# Nanobody variants against a Phage-Barnase-EndoU-ColicinE5/D-RelE like nuclease 2 domain

The target is a bacterial Phage-Barnase-EndoU-ColicinE5/D-RelE like nuclease 2 domain-containing protein.

Target sequence: MNDEPLIFIDHNGRKIRLTSERQNHILEHPEMLEQLNKIRETISSPEIVIATDADKTVHVYHRYYNTTPVTSKFLLVVVKMLDDDAFILTAFFSNRSKKGSILWQA

Starting nanobody, numbered sequentially rather than by an antibody scheme: EVQLVESGGGLVQPGRSLTLSCAASGFDSNFLVMGWYRQAPGKQRELVAAITSRRAFYADSVKGRFTISRDNAKNSIYLQMNSLRPEDTALYYCAAQRVNSSNYYWGQGTQVTVSS

The two are predicted to dock like this:
């Protein structure tokens, strides 16, 4: 079994990894089945990236989708940013953008 | 190696019921999440229902009418479809994702047609 993380490239060319353990965590919500393509797109082409007020090393990538499995229209991908690493903590659909400092806006 | 095989589709009248089955077979078929998608002609594929060991999800369009269940001993899921409507007409696909894997597995689909 290959347990190497998936590598996503964000809008600034930074490598962001998604481990199998984090994928299992995301899929505790079964509506996240088959949403890897949206996670990739949200990382590569976010509409807003926000650093959370609680922890400035946590960046939340946002993207709007007209069609989702749920009523919520925004996909939020939560990323931990370290000096030499970046990885996805979780992802979920929401009706609201995260509050915090805007790092980037399309 | 891993195969998902759907069954139970058919032609039924509006208001009637059907049960779809999906059996997973093959080496190492320990699935984290399994679910049902459907695709009507000219429409995009949509998630209908999905289930883990602890939770089920239903699309709003089927909530209250459809029930997903899972039999871990048989490595199978089922979709009980009640109060069927013509707009439920579609090719229904079983899908699954294994524990610790990013690969999705798909069945060939089973046709459900709701018509008088």
């Amino acid at each position: 079994m290959n347990d190497e993380p998936l590598i996503f490239i964000d809008h600034n060319g930074r490598k962001i990894r998604l481990t199998s353990e984090r994928q299992n965590h995301i899929l505790e919500h079964p509506e996240m089945l088959e949403q890897l393509n949206k996670i990739r797109e949200t990382i590569s082409s976010p509409e807003i990236v926000i650093a959370t007020d609680a922890d400035k090393t946590v960046h939340v990538y946002h993207r709007y989708y007209n069609t989702t499995p749920v009523t919520s229209k925004f996909l939020l991908v939560v990323v931990k940013m370290l000096d030499d690493d970046a990885f996805i903590l979780t992802a979920f659909f929401s009706n609201r953008s995260k509050k915090g400092s805007i790092l980037w806006q399309a | 190696e891993v195969q998902l095989v759907e069954s139970g589709g058919g032609l039924v009248q509006p208001g009637r019921s059907l049960t779809l089955s999906c059996a997973a077979s093959g080496f190492d078929s320990n699935f984290l999440v399994m679910g049902w998608y459907r695709q009507a002609p000219g429409k995009q594929r949509e998630l209908v229902a999905a289930i883990t060991s602890r939770r089920a999800f239903y699309a709003d369009s089927v909530k209250g009418r459809f029930t997903i269940s899972r039999d871990n001993a048989k490595n199978s899921i089922y979709l009980q479809m009640n109060s069927l409507r013509p707009e439920d007409t579609a090719l229904y696909y079983c899908a699954a994702q294994r524990v610790n894997s990013s690969n999705y597995y798909w069945g060939q689909g089973t046709q459900v047609t709701v018509s008088s």

Every structure and outcome here is a computed prediction, untested by experiment.

## 1. Glutamine 97 to tyrosine

In the starting design, the first incumbent, Gln97 of the binder's CDR3 hydrogen-bonds to target Gln23 and rests against Leu27. Carrying tyrosine here, the nanobody is predicted to bind more weakly than the incumbent. The candidate has no reliable bound arrangement, so a poor fit for the larger ring is only a possibility.

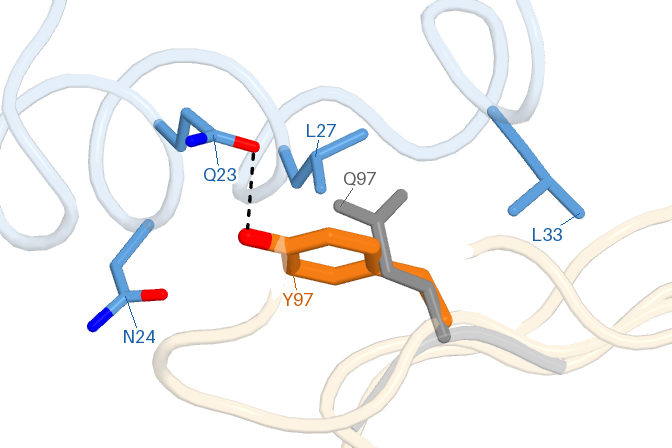
Glutamine 97 (gray) to tyrosine (orange), with target Gln23, Asn24, Leu27 and Leu33 in blue. Here and below, any dashes link polar atoms that lie close in one sampled model; some don't hold up in repeat predictions, and the text doesn't count them.

## 2. Alanine 50 to isoleucine

Ala50, in CDR2, sits against target Pro30. Isoleucine is expected to impair binding. Its contacts are uncertain, but a branched side chain may need more room than the proline leaves.

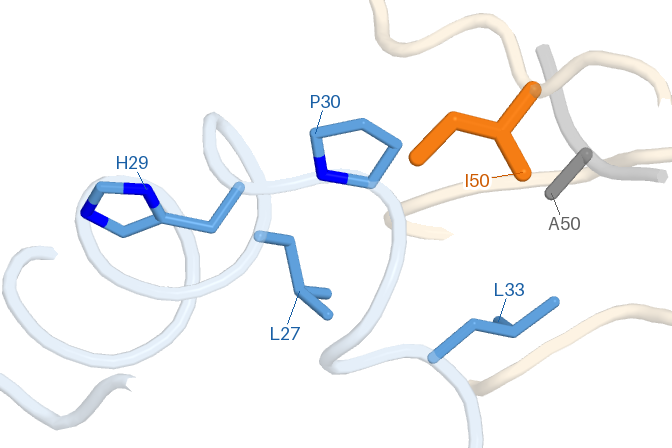
Alanine 50 to isoleucine, with target Leu27, His29, Pro30 and Leu33.

## 3. Asparagine 100 to aspartate

Asn100, in CDR3, touches target Ser20 and hydrogen-bonds to Asn24. Introduce aspartate and the prediction is a decline in binding. The candidate cannot be placed with confidence. Aspartate keeps the shape of asparagine, so its negative charge or the loss of a hydrogen-bond donor is the likely cause.

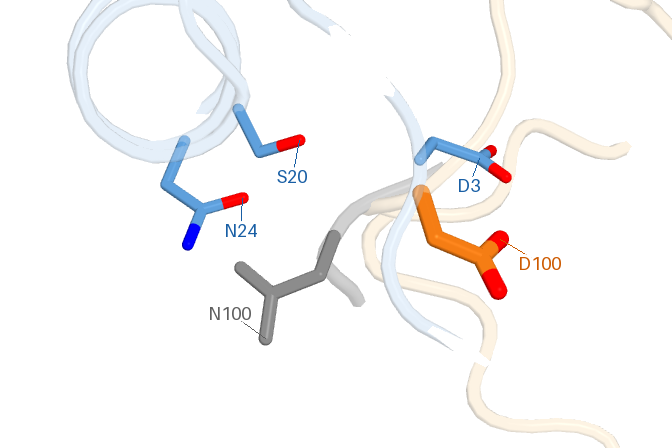
Asparagine 100 to aspartate, with target Asp3, Ser20 and Asn24.

## 4. Aspartate 28 to tyrosine and phenylalanine 57 to leucine

Asp28, in CDR1, makes no consistent contact, while Phe57, in CDR2, covers target Pro30, Glu31, Pro69 and Val70. For this double variant, we'd expect binding to be weaker than the incumbent's. No dependable complex emerges. Leucine may cover that patch less well, but the two replacements cannot be judged separately.

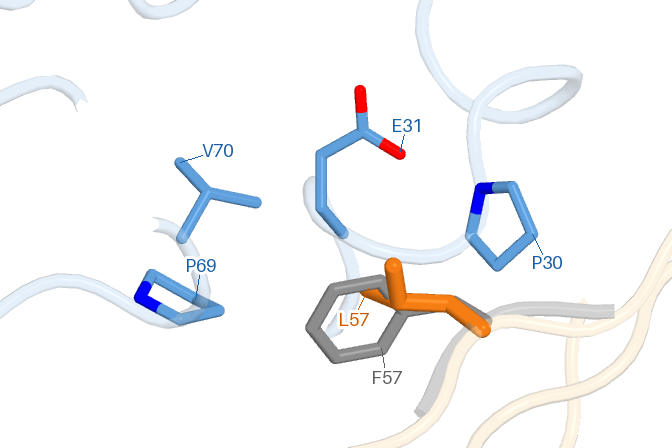
Phenylalanine 57 to leucine, with target Pro30, Glu31, Pro69 and Val70.

## 5. Phenylalanine 57 to serine

This candidate changes only binder Phe57, the ring spanning target Pro30, Glu31, Pro69 and Val70. Against the incumbent, the serine variant loses on predicted affinity. Its placement is uncertain, but a small polar side chain probably cannot replace a ring on this largely nonpolar patch.

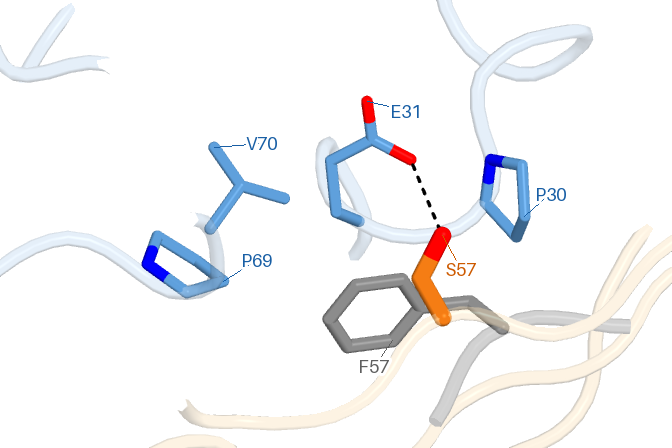
Phenylalanine 57 to serine, with target Pro30, Glu31, Pro69 and Val70.

## 6. Valine 99 to arginine

Val99, in CDR3, only grazes target Asn24. With arginine here, the nanobody is predicted to be a stronger binder and becomes the incumbent. Arg99 also just brushes that residue, while binder Arg55 gains a salt bridge to target Glu31. The local contacts do not explain the gain, which may be indirect.

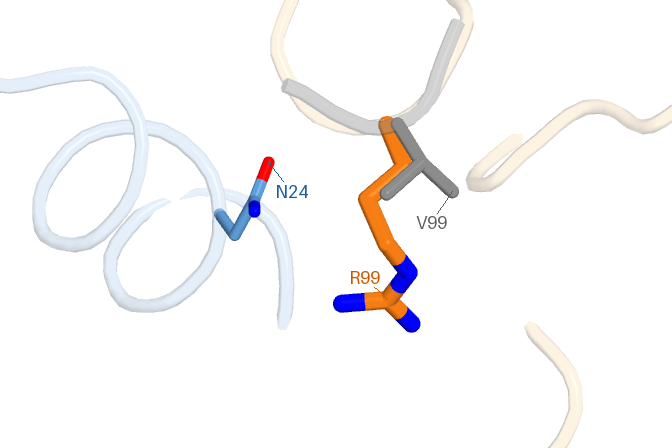
Valine 99 to arginine, with target Asn24.

## 7. Glycine 35 to proline

Gly35, at the end of CDR1, has marginal contact with target Leu33. Proline is predicted to impair binding severely. There is no trustworthy complex to inspect, but proline restricts the backbone and removes its amide hydrogen, which could distort the nanobody's binding face.

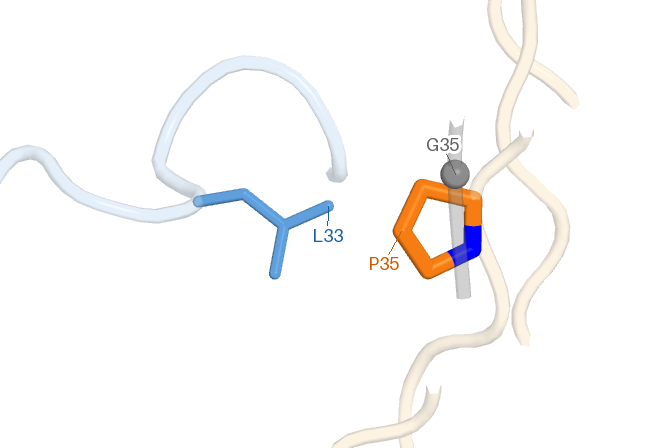
Glycine 35 to proline, with target Leu33.

## 8. Glutamine 97 to tyrosine and tyrosine 104 to leucine

In the incumbent's CDR3, Gln97 touches target Leu27, while Tyr104 lies against target Leu33 and Glu34 and hydrogen-bonds to the backbone of Glu34 and Gln35. Introduce both replacements and there is no appreciable shift in computed binding, so the incumbent stays.

Tyr97 meets target Gln23 and Leu27, and Leu104 keeps the packing without the hydrogen bonds. Binder Leu47 loses target Pro69, and binder Arg55 loses its salt bridge. Tyr97 seems better tolerated than in candidate 1, perhaps because of Leu104 or the Arg99 background.

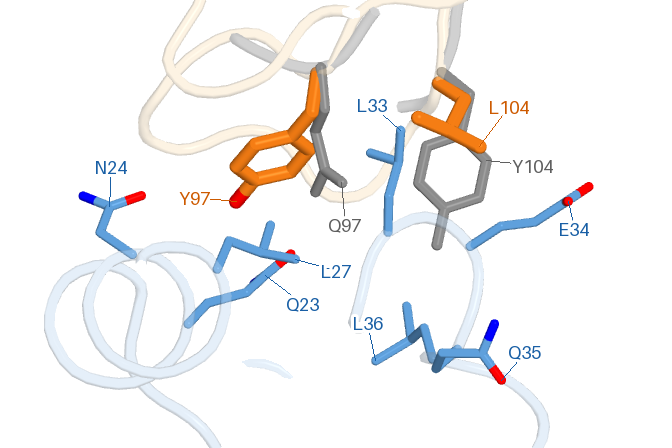
Glutamine 97 to tyrosine and tyrosine 104 to leucine, with target Gln23, Leu27, Leu33, Glu34 and Gln35.

## 9. Asparagine 100 to tyrosine

Binder Asn100 touches target Ser20 and hydrogen-bonds to Asn24 through both its side chain and its backbone. For the tyrosine variant, we'd expect weaker binding than the incumbent's. Tyr100 leans on both target residues but keeps only the backbone bond. Here the added packing apparently does not repay the lost bond.

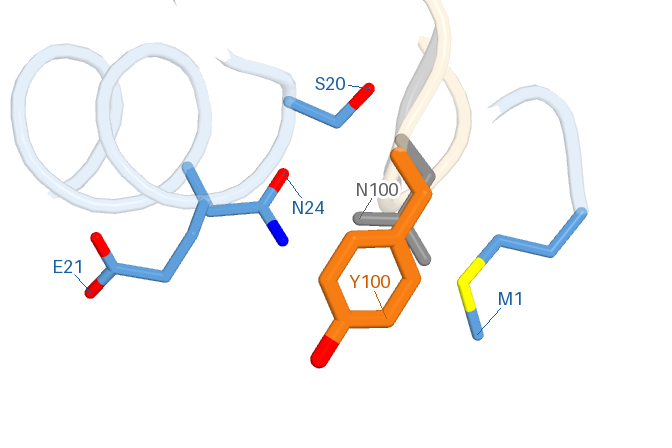
Asparagine 100 to tyrosine, with target Met1, Ser20, Glu21 and Asn24.

## 10. Serine 102 to phenylalanine

Ser102, in CDR3, scarcely reaches target Leu6, Gln23 and Leu36. Against the incumbent, the phenylalanine variant wins on modelled affinity and takes its place.

Phe102 settles against target Asp3, Leu6, Leu18, Thr19, Ser20 and Gln23, and its backbone hydrogen-bonds to Asp3. Other contacts shift: binder Asn100 trades target Ser20 for Asn2, and binder Arg55 trades its salt bridge for a bond to the backbone of target Glu28. Filling a partly hydrophobic space that serine leaves open probably explains the gain.

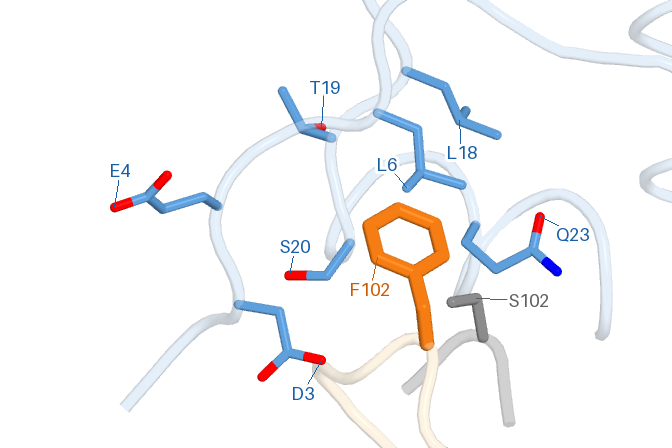
Serine 102 to phenylalanine, with target Asp3, Leu6, Leu18, Thr19, Ser20 and Gln23.

## 11. Tyrosine 104 to threonine

Binder Tyr104 now rests on target Leu33 and Glu34 without its earlier hydrogen bonds. Carrying threonine, the nanobody is predicted to bind more strongly, and the replacement is kept.

Thr104 touches and hydrogen-bonds to target Glu34. Binder Gln97 gains contact with target Leu33 and a bond to the Glu34 backbone, although binder Arg45 loses its salt bridge to that glutamate. A short hydroxyl side chain may suit this acidic spot while giving its neighbour room.

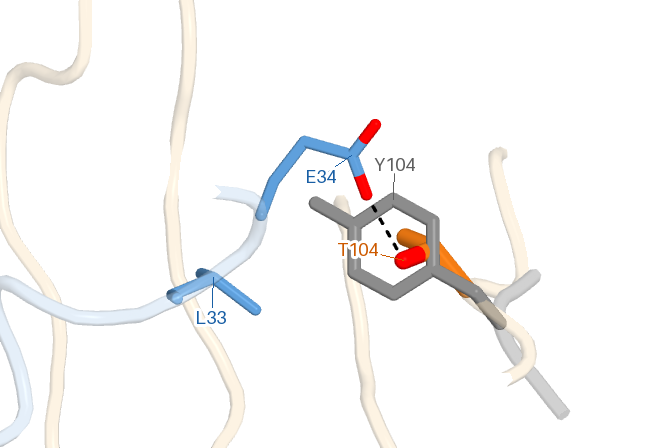
Tyrosine 104 to threonine, with target Leu33 and Glu34.

## 12. Asparagine 103 to arginine

Asn103, in CDR3, makes only glancing contact with target Asp3. Arginine is expected to improve binding, and this candidate becomes the incumbent. Arg103 is just as peripheral, so direct contacts offer no explanation. Longer-range attraction to target Asp3 and Glu4 is one possibility.

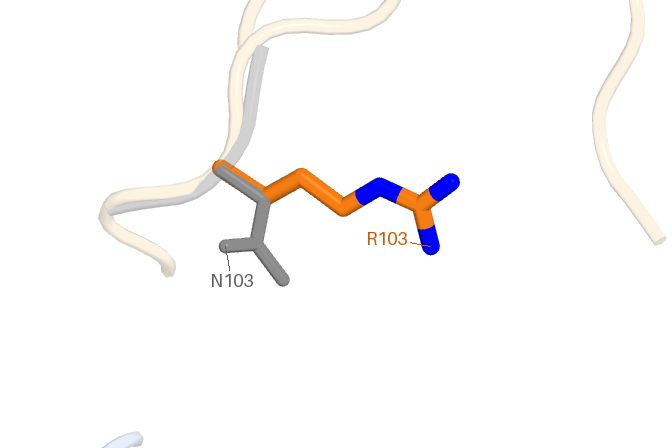
Asparagine 103 to arginine, with no target residue near enough to be drawn.

## 13. Asparagine 100 to arginine

Binder Asn100 now hydrogen-bonds to target Asn2 and Asn24 and pairs its backbone with that of target Asp3. Put arginine here and computed binding declines relative to the incumbent.

Arg100 only skims target Asn2, Asp3 and Ser20, and binder Ser101 and Phe102 both lose their hydrogen bonds to target Asp3. The long, flexible side chain seems to loosen the loop's hold on the target's N-terminus, so positive charge is not useful everywhere in CDR3.

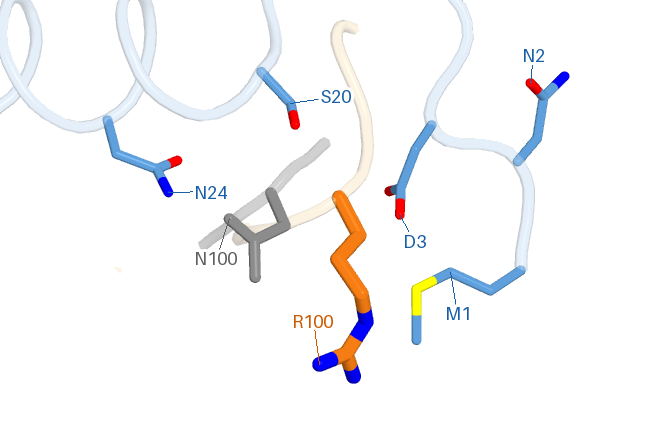
Asparagine 100 to arginine, with target Asn2, Asp3, Ser20 and Asn24.

## 14. Leucine 32 to isoleucine

Leu32, in CDR1, lies against helical target residues Asn24 and Leu27. For the isoleucine variant, we'd expect binding on par with that of the incumbent, which stays. Ile32 touches the same residues, suggesting that either hydrophobic shape serves.

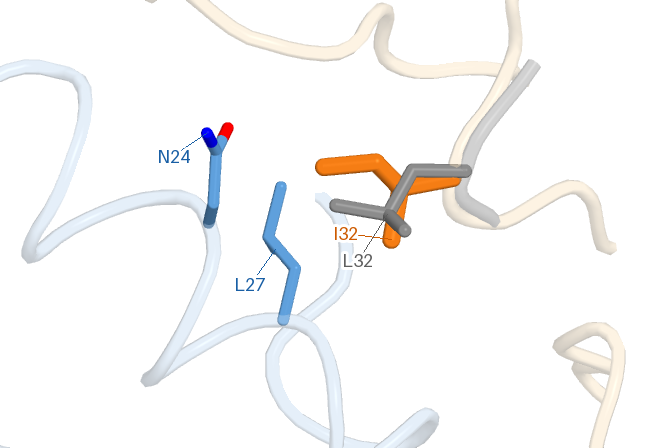
Leucine 32 to isoleucine, with target Asn24 and Leu27.

## 15. Arginine 55 to aspartate and phenylalanine 102 to histidine

Arg55, in CDR2, touches target Pro30, while binder Phe102 sits among target Asp3, Leu6, Leu18, Thr19, Ser20, Gln23 and Leu36. Against the incumbent, the double variant loses on predicted affinity.

Asp55 still touches the proline. His102 adds hydrogen bonds to target Gln23 and the Glu4 backbone but gives up Thr19 and Leu36. Reduced hydrophobic burial or a negative charge near target Glu28 and Glu31 could be responsible, and neither is tested alone.

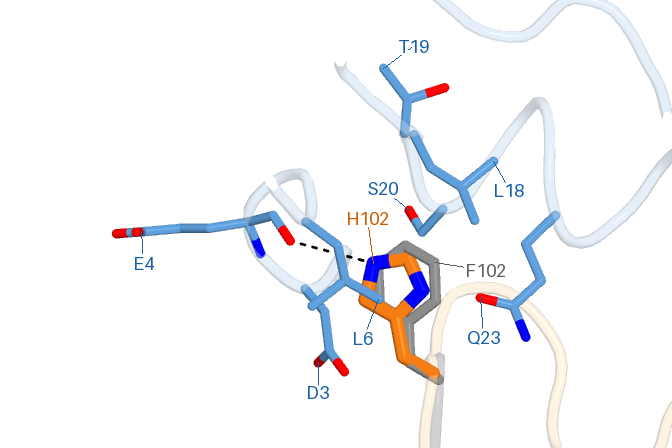
Phenylalanine 102 to histidine, with target Asp3, Glu4, Leu6, Leu18 and Gln23.

## 16. Phenylalanine 102 to isoleucine

Binder Phe102 fills the site lined by target Leu6, Leu18 and Leu36, and its backbone bonds to target Asp3. With isoleucine, the nanobody is modelled as a weaker binder than the incumbent.

Ile102 retains only target Leu6, Gln23 and Leu36. Despite some new contacts elsewhere, binder Asn100 loses its bonds to target Asn2 and Asp3. Hydrophobicity alone appears insufficient, and the ring's reach may also position the loop.

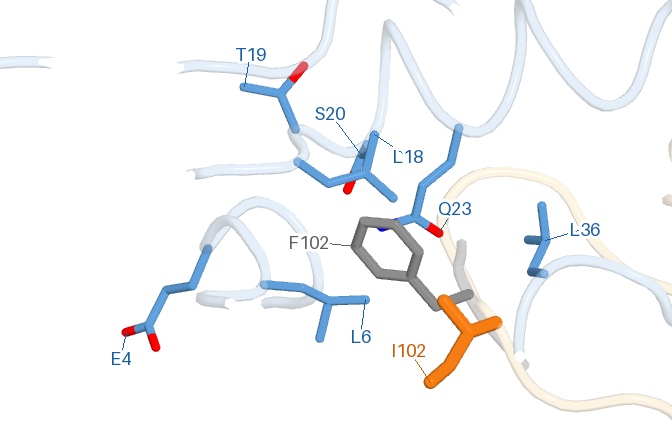
Phenylalanine 102 to isoleucine, with target Leu6, Leu18, Thr19, Ser20, Gln23 and Leu36.

## 17. Valine 33 to glutamate

Val33, in CDR1, nestles among target Leu27, Pro30 and Leu33. Glutamate is predicted to impair binding greatly. Binder Glu33 loses target Leu27, and CDR3 loses hydrogen bonds to target Asn2 and Asp3. Burying a carboxylate among nonpolar side chains is probably costly enough to unsettle the wider interface.

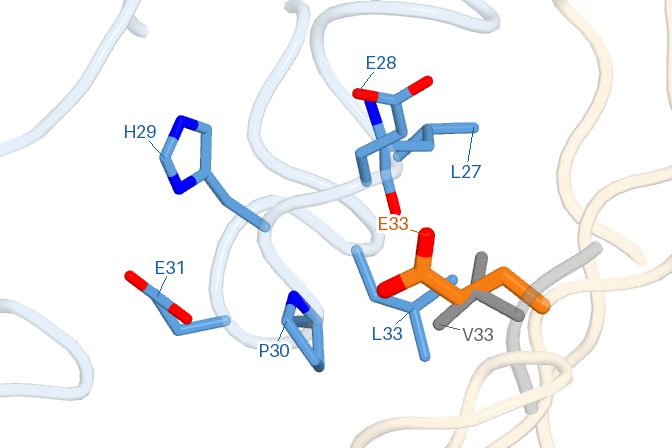
Valine 33 to glutamate, with target Leu27, Pro30, Glu31 and Leu33.

## 18. Arginine 55 to valine and asparagine 100 to tyrosine

Binder Arg55 touches target Pro30, and binder Asn100 hydrogen-bonds to target Asn2, Asp3 and Asn24. Introduce both replacements and the prediction is an improvement in binding, giving a new incumbent.

Val55 keeps the proline contact. Tyr100 lies across target Asn2, Ser20, Glu21 and Asn24, while its backbone still bonds to Asp3 and Asn24. Tyrosine alone is unfavorable in candidate 9, so either the since-altered CDR3 accommodates it better, Val55 supplies the gain, or both contribute.

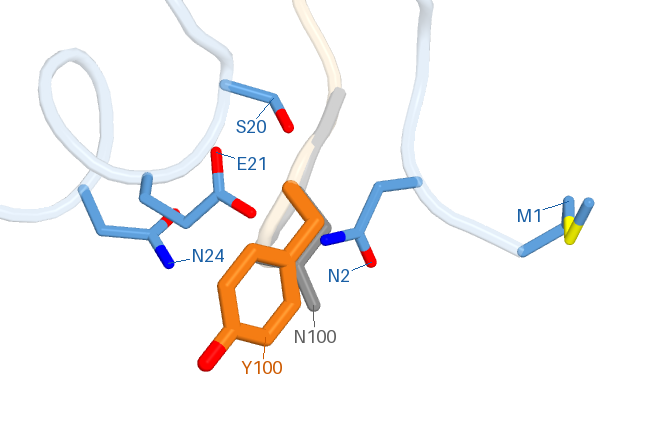
Asparagine 100 to tyrosine, with target Asn2, Ser20, Glu21 and Asn24.

## The final design and what the target wants

Candidate 18 is the best overall, with predicted binding far stronger than the starting design's. It carries Val55, Arg99, Tyr100, Phe102, Arg103 and Thr104.

Final sequence: EVQLVESGGGLVQPGRSLTLSCAASGFDSNFLVMGWYRQAPGKQRELVAAITSRVAFYADSVKGRFTISRDNAKNSIYLQMNSLRPEDTALYYCAAQRRYSFRTYWGQGTQVTVSS

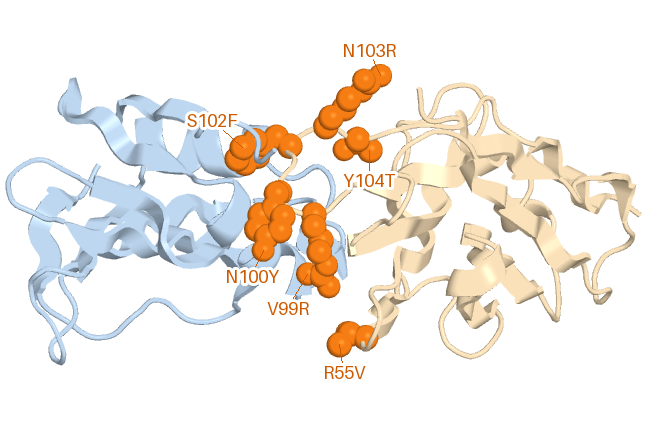
The final complex, with the target in pale blue, the binder in pale orange and side chains that differ from the start as orange spheres.

The predictions favor a close, nonpolar fit over target Leu27, Pro30 and Leu33, extending to Pro69 and Val70. On the binder, that means leucine or isoleucine at 32, valine at 33, a small residue at 50 and phenylalanine at 57. Framework Tyr37, Leu47 and Trp106 also contact the target, but alternatives to them are untested.

In CDR3, they favor a large nonpolar ring at 102 against target Leu6, Leu18 and Leu36, a short hydroxyl side chain at 104 for target Glu34, and a loop that keeps its backbone bonds to target Asp3 and Asn24. Arginine is favored at peripheral positions 99 and 103, for reasons the contacts leave open. Binder Tyr100 is supported only together with Val55 and the other CDR3 replacements.

The predictions argue most strongly against glutamate at binder position 33 and proline at 35. They also disfavor isoleucine at 50 or 102, serine at 57, tyrosine as a lone replacement at 97, and either aspartate or arginine at 100.